Fitting a helical minibinder to an EthD domain protein

A tyrosine on one of the target's helices was the landmark of this site, offering an aromatic ring beside a stretch rich in glycine and alanine. The target was an EthD domain-containing protein from leotiomyceta, possibly one domain of a longer chain, and the binder had 63 residues. All complexes were modelled, and every outcome was a prediction from those models, not a measurement.

Target sequence: MTFIAVAFETRQPSLSIADFTDYYDNVHVPIIKAATGSAFPQSHTRYYLKRKSSDPTHPDHALPLAFLGDAQDFDYDAIVFLTFASEAHFNEFQAKYGDPEVAAKIGASADKFILQTKLRVVGVQSPHTTTA

Starting binder: MEEVYEKAEELVKLLKDGKLSKEEAIKLFKEIKKYAKDEGYSPMFINVLQQIFFAELEKKSDN

Folding the sequences together gives this model.
């Protein structure tokens, strides 16, 4: 039975939204994939919060598009779904981080673009879906 | 949980300031990890501690 973890990640304050997104997609994920090898999840799906203004030059581009609640309620910039073939697969992924060399590589990369002490990760049930 | 993060950050600061050798820092970090395990902190939490600590340790090896 598949095992799904959801991560909530906050960008380094010095990064623009565009730089955060680009680094995550094009630098960080490849580092994780190389470091974890066969333990890498079946999918690593990143949902970046939409911005209040889609214009990168507008001050509101830095704010999340919040339909309900204050901007502070959404104190993260990405919601990431990690899908594993099983809980054992998820445990293998976590175990890779126990290697000091892997921890150093991933940690050095993470430090460039996220606030690691604000990282939150929670397990979720398999999706319950109702379609139109 | 914040207390353990604070201890790890203090250790990293001492390392950055040149007040600890790499060997001393690794020994102290092992004690922090043992404390966290004994207090029941999750493997995910311990992995984040390791990422923070070893990332900083690697910066010192970059001469």
């Amino acid at each position: 039975m598949t095992f799904i973890a959801v991560a909530f990640e906050t960008r380094q304050p010095s990064l623009s939204i565009a730089d955060f997104t680009d680094y995550y997609d094009n630098v960080h994920v490849p580092i994780i994939k190389a470091a974890t090898g066969s333990a890498f999840p079946q999918s690593h799906t990143r949902y970046y919060l939409k911005r209040k203004s889609s214009d990168p030059t507008h001050p509101d581009h830095a704010l999340p598009l919040a339909f309900l609640g204050d901007a502070q309620d959404f104190d993260y910039d990405a919601i990431v779904f990690l899908t594993f073939a099983s809980e054992a697969h998820f445990n293998e992924f976590q175990a890779k981080y126990g290697d000091p060399e892997v921890a150093a590589k991933i940690g050095a990369s993470a430090d460039k673009f996220i606030l690691q002490t604000k990282l939150r990760v929670v397990g979720v049930q398999s999706p319950h879906t109702t379609t139109a | 949980m914040e207390e353990v993060y604070e201890k790890a950050e203090e250790l990293v600061k001492l390392l950055k300031d040149g007040k600890l050798s790499k060997e001393e820092a690794i020994k102290l970090f092992k004690e922090i990890k043992k404390y966290a395990k004994d207090e029941g902190y999750s493997p995910m939490f311990i992995n984040v501690l390791q990422q923070i600590f070893f990332a900083e340790l690697e910066k010192k090896s970059d001469n």

That tyrosine was Y97, and the binder's third helix lay across it. Binder M44 met target F90, Q94 and V121, while binder N47, Q50 and Q51 gathered around Y97. Further along, binder F54 and A55 covered the target's surface from P100 to A108. Each trial started from the running best and was compared with it.

Trial 1 paired Q50→L with A55→W and was far inferior by the score. Q50 had hydrogen-bonded to the backbone of target Y97, and A55 had rested against target G107 and A108. The variant could not be placed with confidence. Leucine cannot make that side-chain bond, and tryptophan may have been too big for such a close approach, but either could have been responsible.

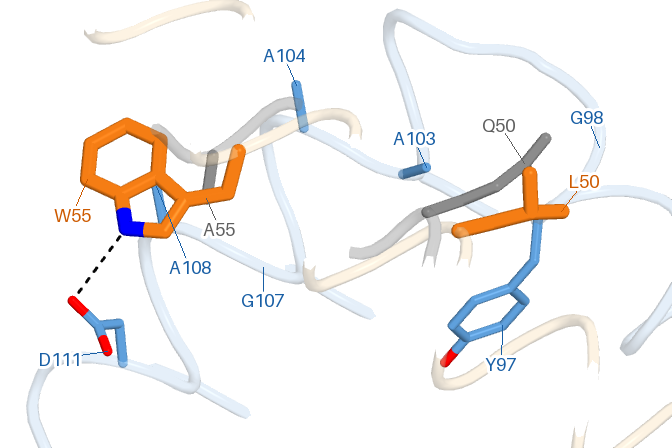
A55→W and Q50→L near target Y97, G107 and A108, with old side chains in gray, new ones in orange and target residues in blue. These views use one predicted model apiece and draw its polar contacts as dashes; a bond that most other predictions lack is treated as absent in the text.

Trial 2, Y5→E with F54→V, was predicted to impair binding. Y5, on the binder's first helix, had touched target T117, and F54 had covered target P100 and A104. Both rings were removed at once and no reliable pose emerged, so their contributions could not be separated.

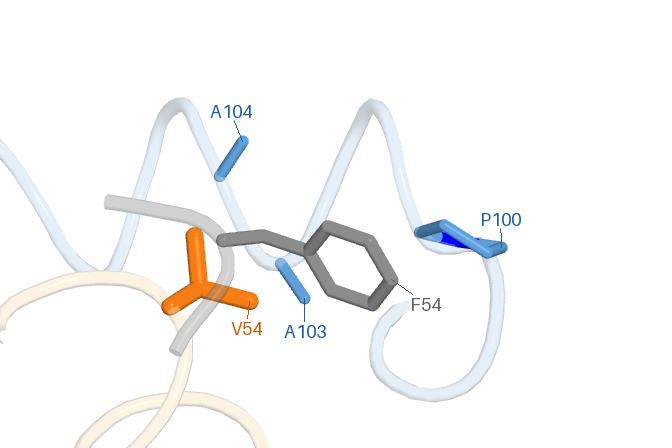
F54→V beside target P100, A103 and A104.

In trial 3, Q51→H alone proved far inferior by the score. The glutamine had lain against target Y97, A103 and G107 and hydrogen-bonded to target Q116. Histidine is more rigid and perhaps could not reproduce that fit in this design, though the model was too uncertain to tell.

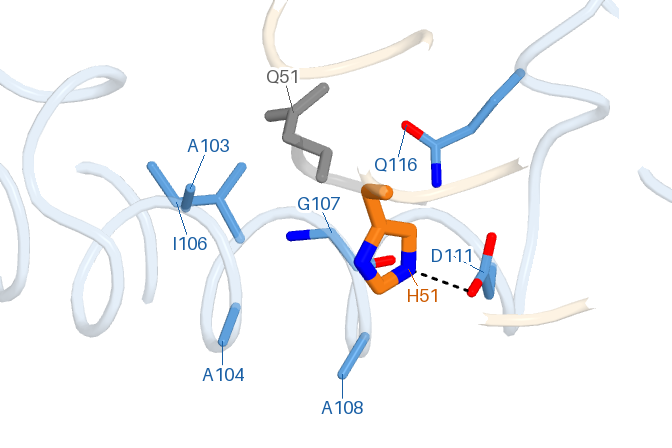
Q51→H among target A103, I106, G107 and Q116.

Trial 4 made the substitution Q50→N, which was predicted to improve binding greatly. Where glutamine had bonded to the target's Y97 backbone and leaned on A103, the shorter asparagine only grazed Y97, G98 and A103. A salt bridge from binder K59 to target D111 also disappeared. These contacts did not explain the gain, although a shorter side chain might have let the helix settle more comfortably. This became the running best.

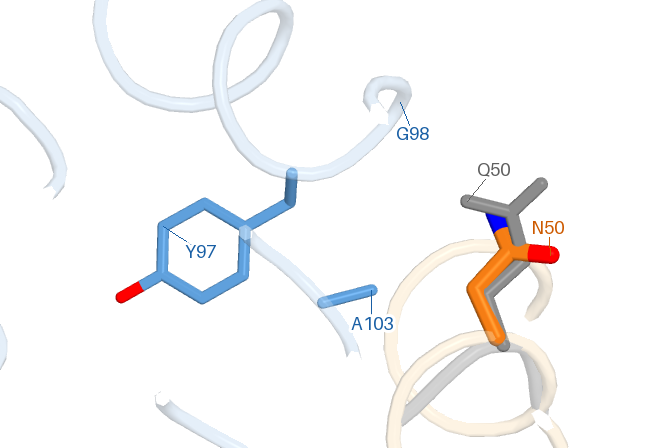
Q50→N beside target Y97, G98 and A103.

Trial 5 tried Q51→H with N50 in place, and a large impairment of binding was predicted. Glutamine's packing on target Y97, A103 and G107 again gave way to an uncertain pose. Shortening the neighbor had not been enough to accommodate histidine.

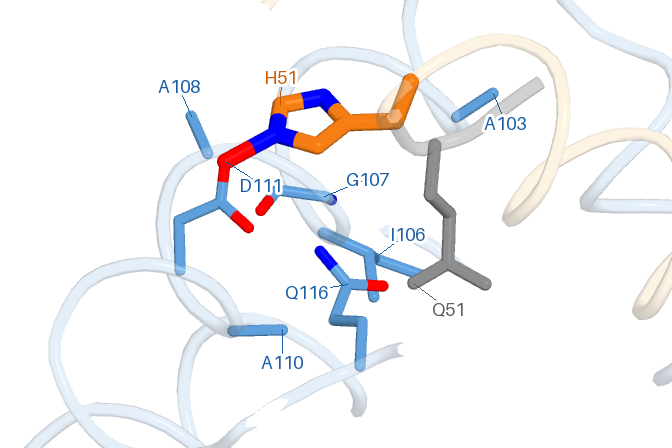
Q51→H near target A103, G107 and Q116.

Trial 6 combined Q51→P and D62→V and came out far inferior by the score. Proline still reached target Y97 and A103 but lost G107, and binder V48 came off target Q116. New contacts from binder E2 to target R120 and binder E9 to target T117 did not compensate. Position 62 made no lasting contact either way, so the likelier cause was proline, which disrupts a helix's backbone hydrogen bonding.

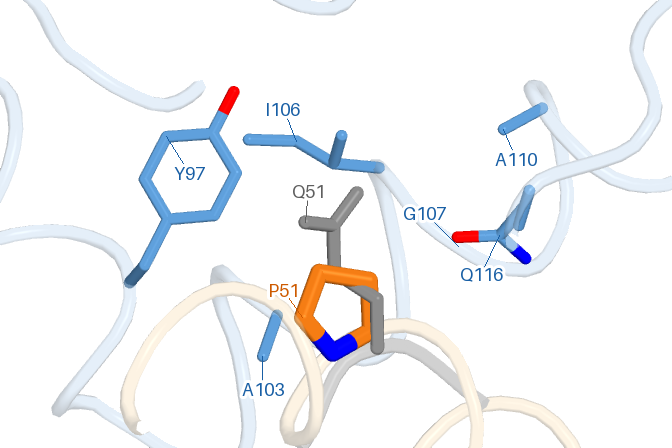
Q51→P near target Y97, A103 and G107.

With D62→E in trial 7, predicted binding was essentially unchanged. Neither acid, in the binder's terminal loop, engaged the target steadily. The running best kept D62.

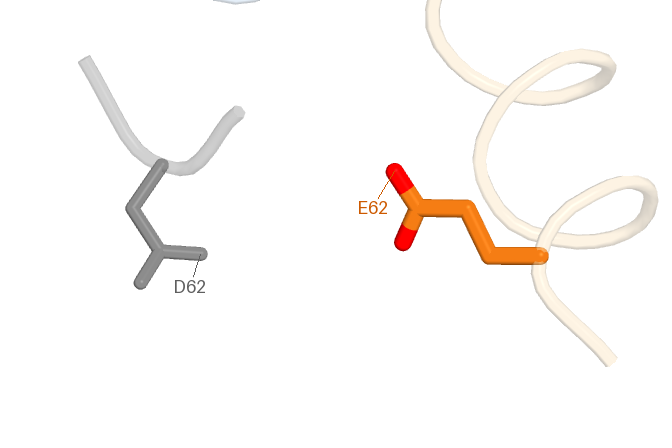
D62→E, with the old binder laid onto the new pose and no target residue close enough to draw.

Trial 8, M44→H with F54→M, was predicted to impair binding severely. M44 had nestled among target F90, Q94 and V121, and F54 had spanned target P100, A103 and A104. No dependable pose remained. A polar ring plausibly suited the first, largely greasy patch poorly, and a flexible chain may have covered the second less well, but neither substitution was tested alone.

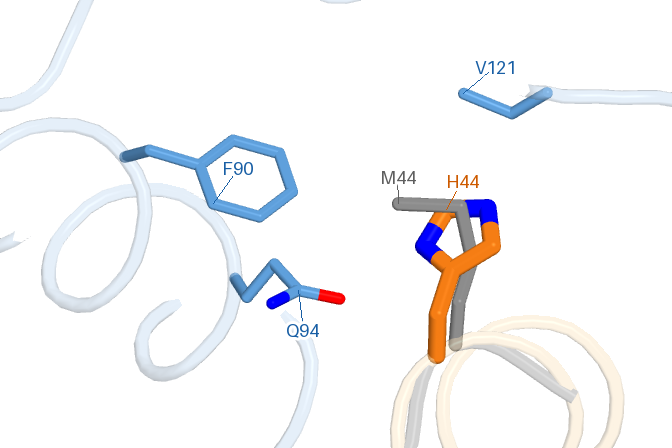
M44→H, laid onto the earlier design's pose, near target F90, Q94 and V121.

F54→L and N63→L together, in trial 9, were far inferior by the score. The model no longer docked convincingly. N63 had made no steady target contact, which put suspicion on losing the ring over target P100, A103 and A104. Valine, methionine and leucine had all appeared at position 54 in losing pairs, hinting that hydrophobicity alone was insufficient.

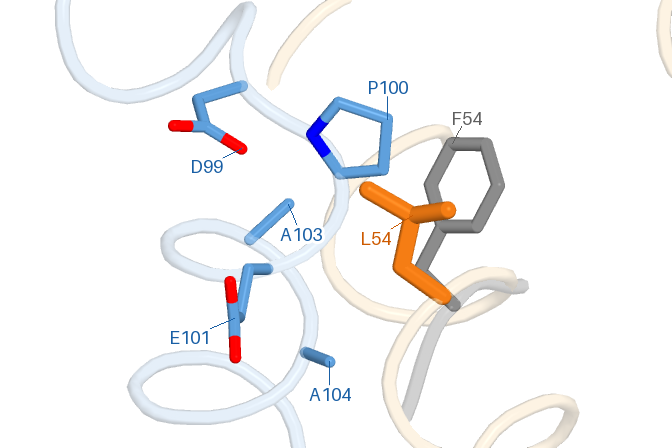
F54→L, laid onto the earlier design's pose, near target P100, A103 and A104.

Trial 10 introduced V48→H and was inferior by the score. Valine had simply touched target Q116. Histidine kept that contact, bonded to the Q116 backbone and reached target L119, while binder F54 lost target A103. The added bond may not have repaid the cost of enclosing a larger, polar group.

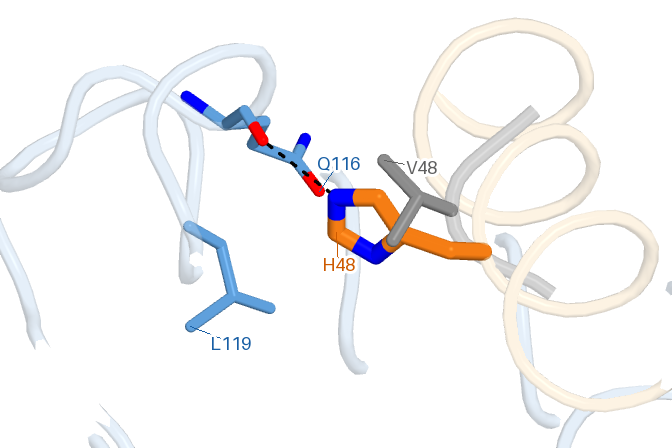
V48→H beside target Q116 and L119.

For Y5→E alone, in trial 11, the prediction was a large impairment of binding. Tyrosine had rested on target T117, whereas glutamate found no steady partner. The ring therefore seemed important, whether through that contact or by supporting the binder's own fold.

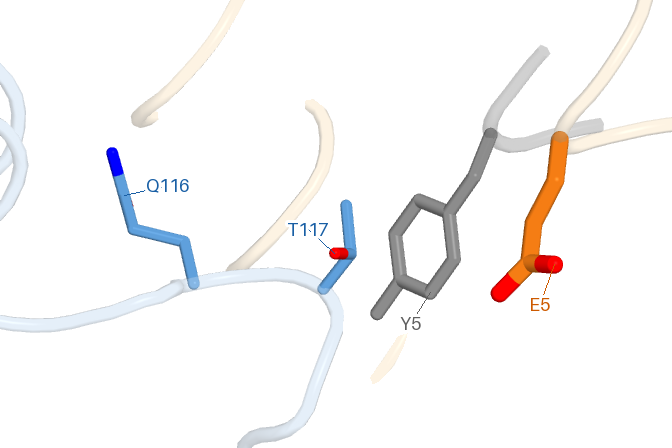
Y5→E near target Q116 and T117.

Trial 12, P43→E, was superior by the score. Proline, early in the third helix, had only brushed target Q94, and glutamate packed against it. A longer polar side chain suits a glutamine partner, and a negative charge is often favorable near a helix's start, so either effect could have helped. E43 joined N50 in the running best.

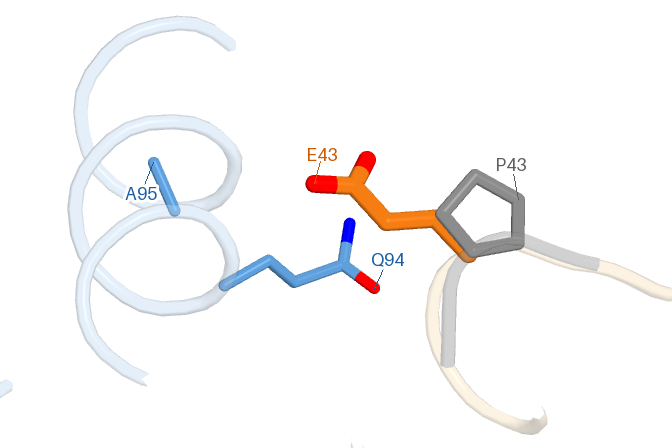
P43→E beside target Q94 and A95.

Trial 13 brought together Q51→H and E58→Y and was predicted to improve binding. Q51 had been touching target Y97 and G107. Histidine kept both, added A103 and I106, and hydrogen-bonded to the Y97 backbone, while binder N50 lost a bond it had by then formed there. Tyrosine extended position 58's reach from target A104 to P100 and E101.

Elsewhere, binder E43 gained a hydrogen bond to target Q94, and binder M44 and N47 picked up target Y97 and G98 respectively, though F54 lost target A103. Since histidine had fared badly twice before, its fit apparently depended on context, perhaps E43 or the change at 58. Both substitutions were carried forward.

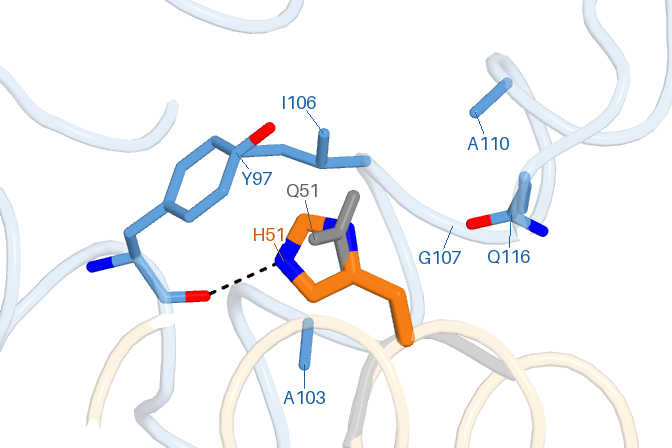
Q51→H among target Y97, A103, I106 and G107.

Trial 14 tested H51→A with I52→V, a pair far inferior by the score. Valine retained isoleucine's contact with target Q116, but alanine only skimmed target A103, G107 and Q116. The contacts just gained by binder E43, M44 and N47 vanished, although N50 and F54 recovered theirs. Removing the histidine was the likelier cause.

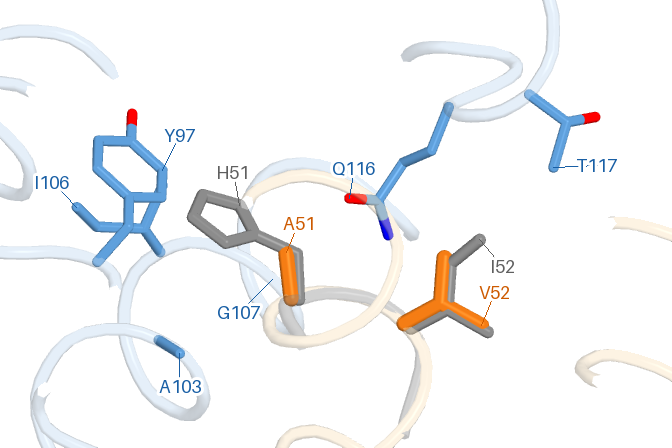
H51→A and I52→V near target Y97, I106, G107 and Q116.

After Y58→A in trial 15, the design was about level by the score. Alanine gave up target P100 and E101 and scarcely reached A104, so the tyrosine's packing seemed dispensable. That pointed toward H51, or the removal of E58, as the source of the earlier gain. The running best retained Y58.

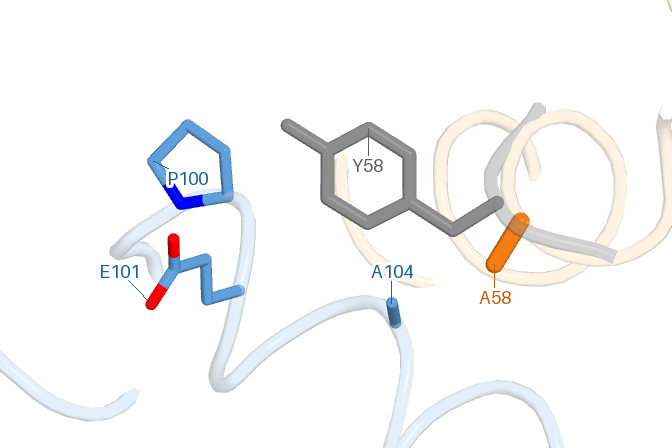
Y58→A near target P100, E101 and A104.

Trial 16, E43→L with N47→K, was predicted to impair binding sharply. E43 had hydrogen-bonded to target Q94, and N47 had bonded to that residue's backbone while lying against Y97 and G98. The variant had no trustworthy pose. Leucine cannot replace glutamate's bond and lysine may have been too long for the space, but their effects were not separated.

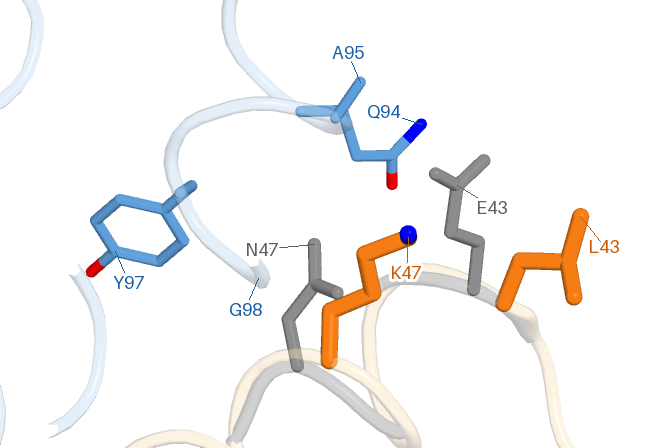
N47→K and E43→L, laid onto the earlier design's pose, near target Q94, Y97 and G98.

The overall best was the design from trial 13, carrying P43→E, Q50→N, Q51→H and E58→Y. It was far superior to the start by the score, with a confidently modelled interface in which binder N50 bonded to the backbone of target G98.

Final binder: MEEVYEKAEELVKLLKDGKLSKEEAIKLFKEIKKYAKDEGYSEMFINVLNHIFFAELYKKSDN

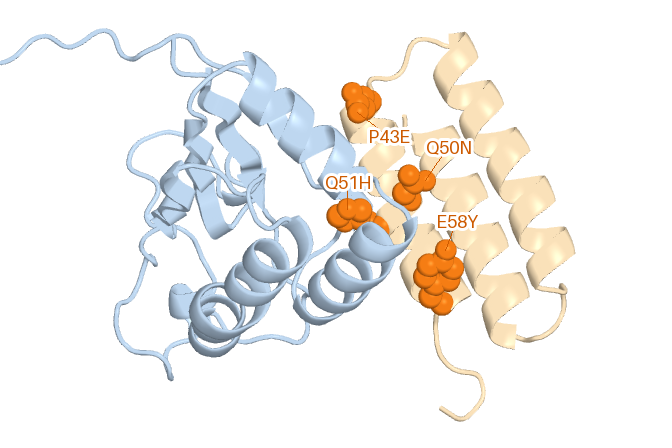
The final complex, with the target in pale blue, the binder in pale orange and side chains that differ from the start as orange spheres.

For this target, the predictions favored a helix presenting compact polar side chains to the backbone around Q94, Y97 and G98: binder N47, N50 and, in the final context only, H51. They favored glutamate at binder 43 beside target Q94, and tyrosine at binder 5 against target T117. On the weaker evidence of paired substitutions, they also favored binder M44 by target F90 and V121, F54 over target P100 and A104, and a small residue at 55 against target G107 and A108. Positions 58 and 62 tolerated the alternatives tried alone. The changes to avoid were glutamate at 5, histidine at 48 and, probably, proline or alanine at 51, lysine at 47 and any loss of the ring at 54.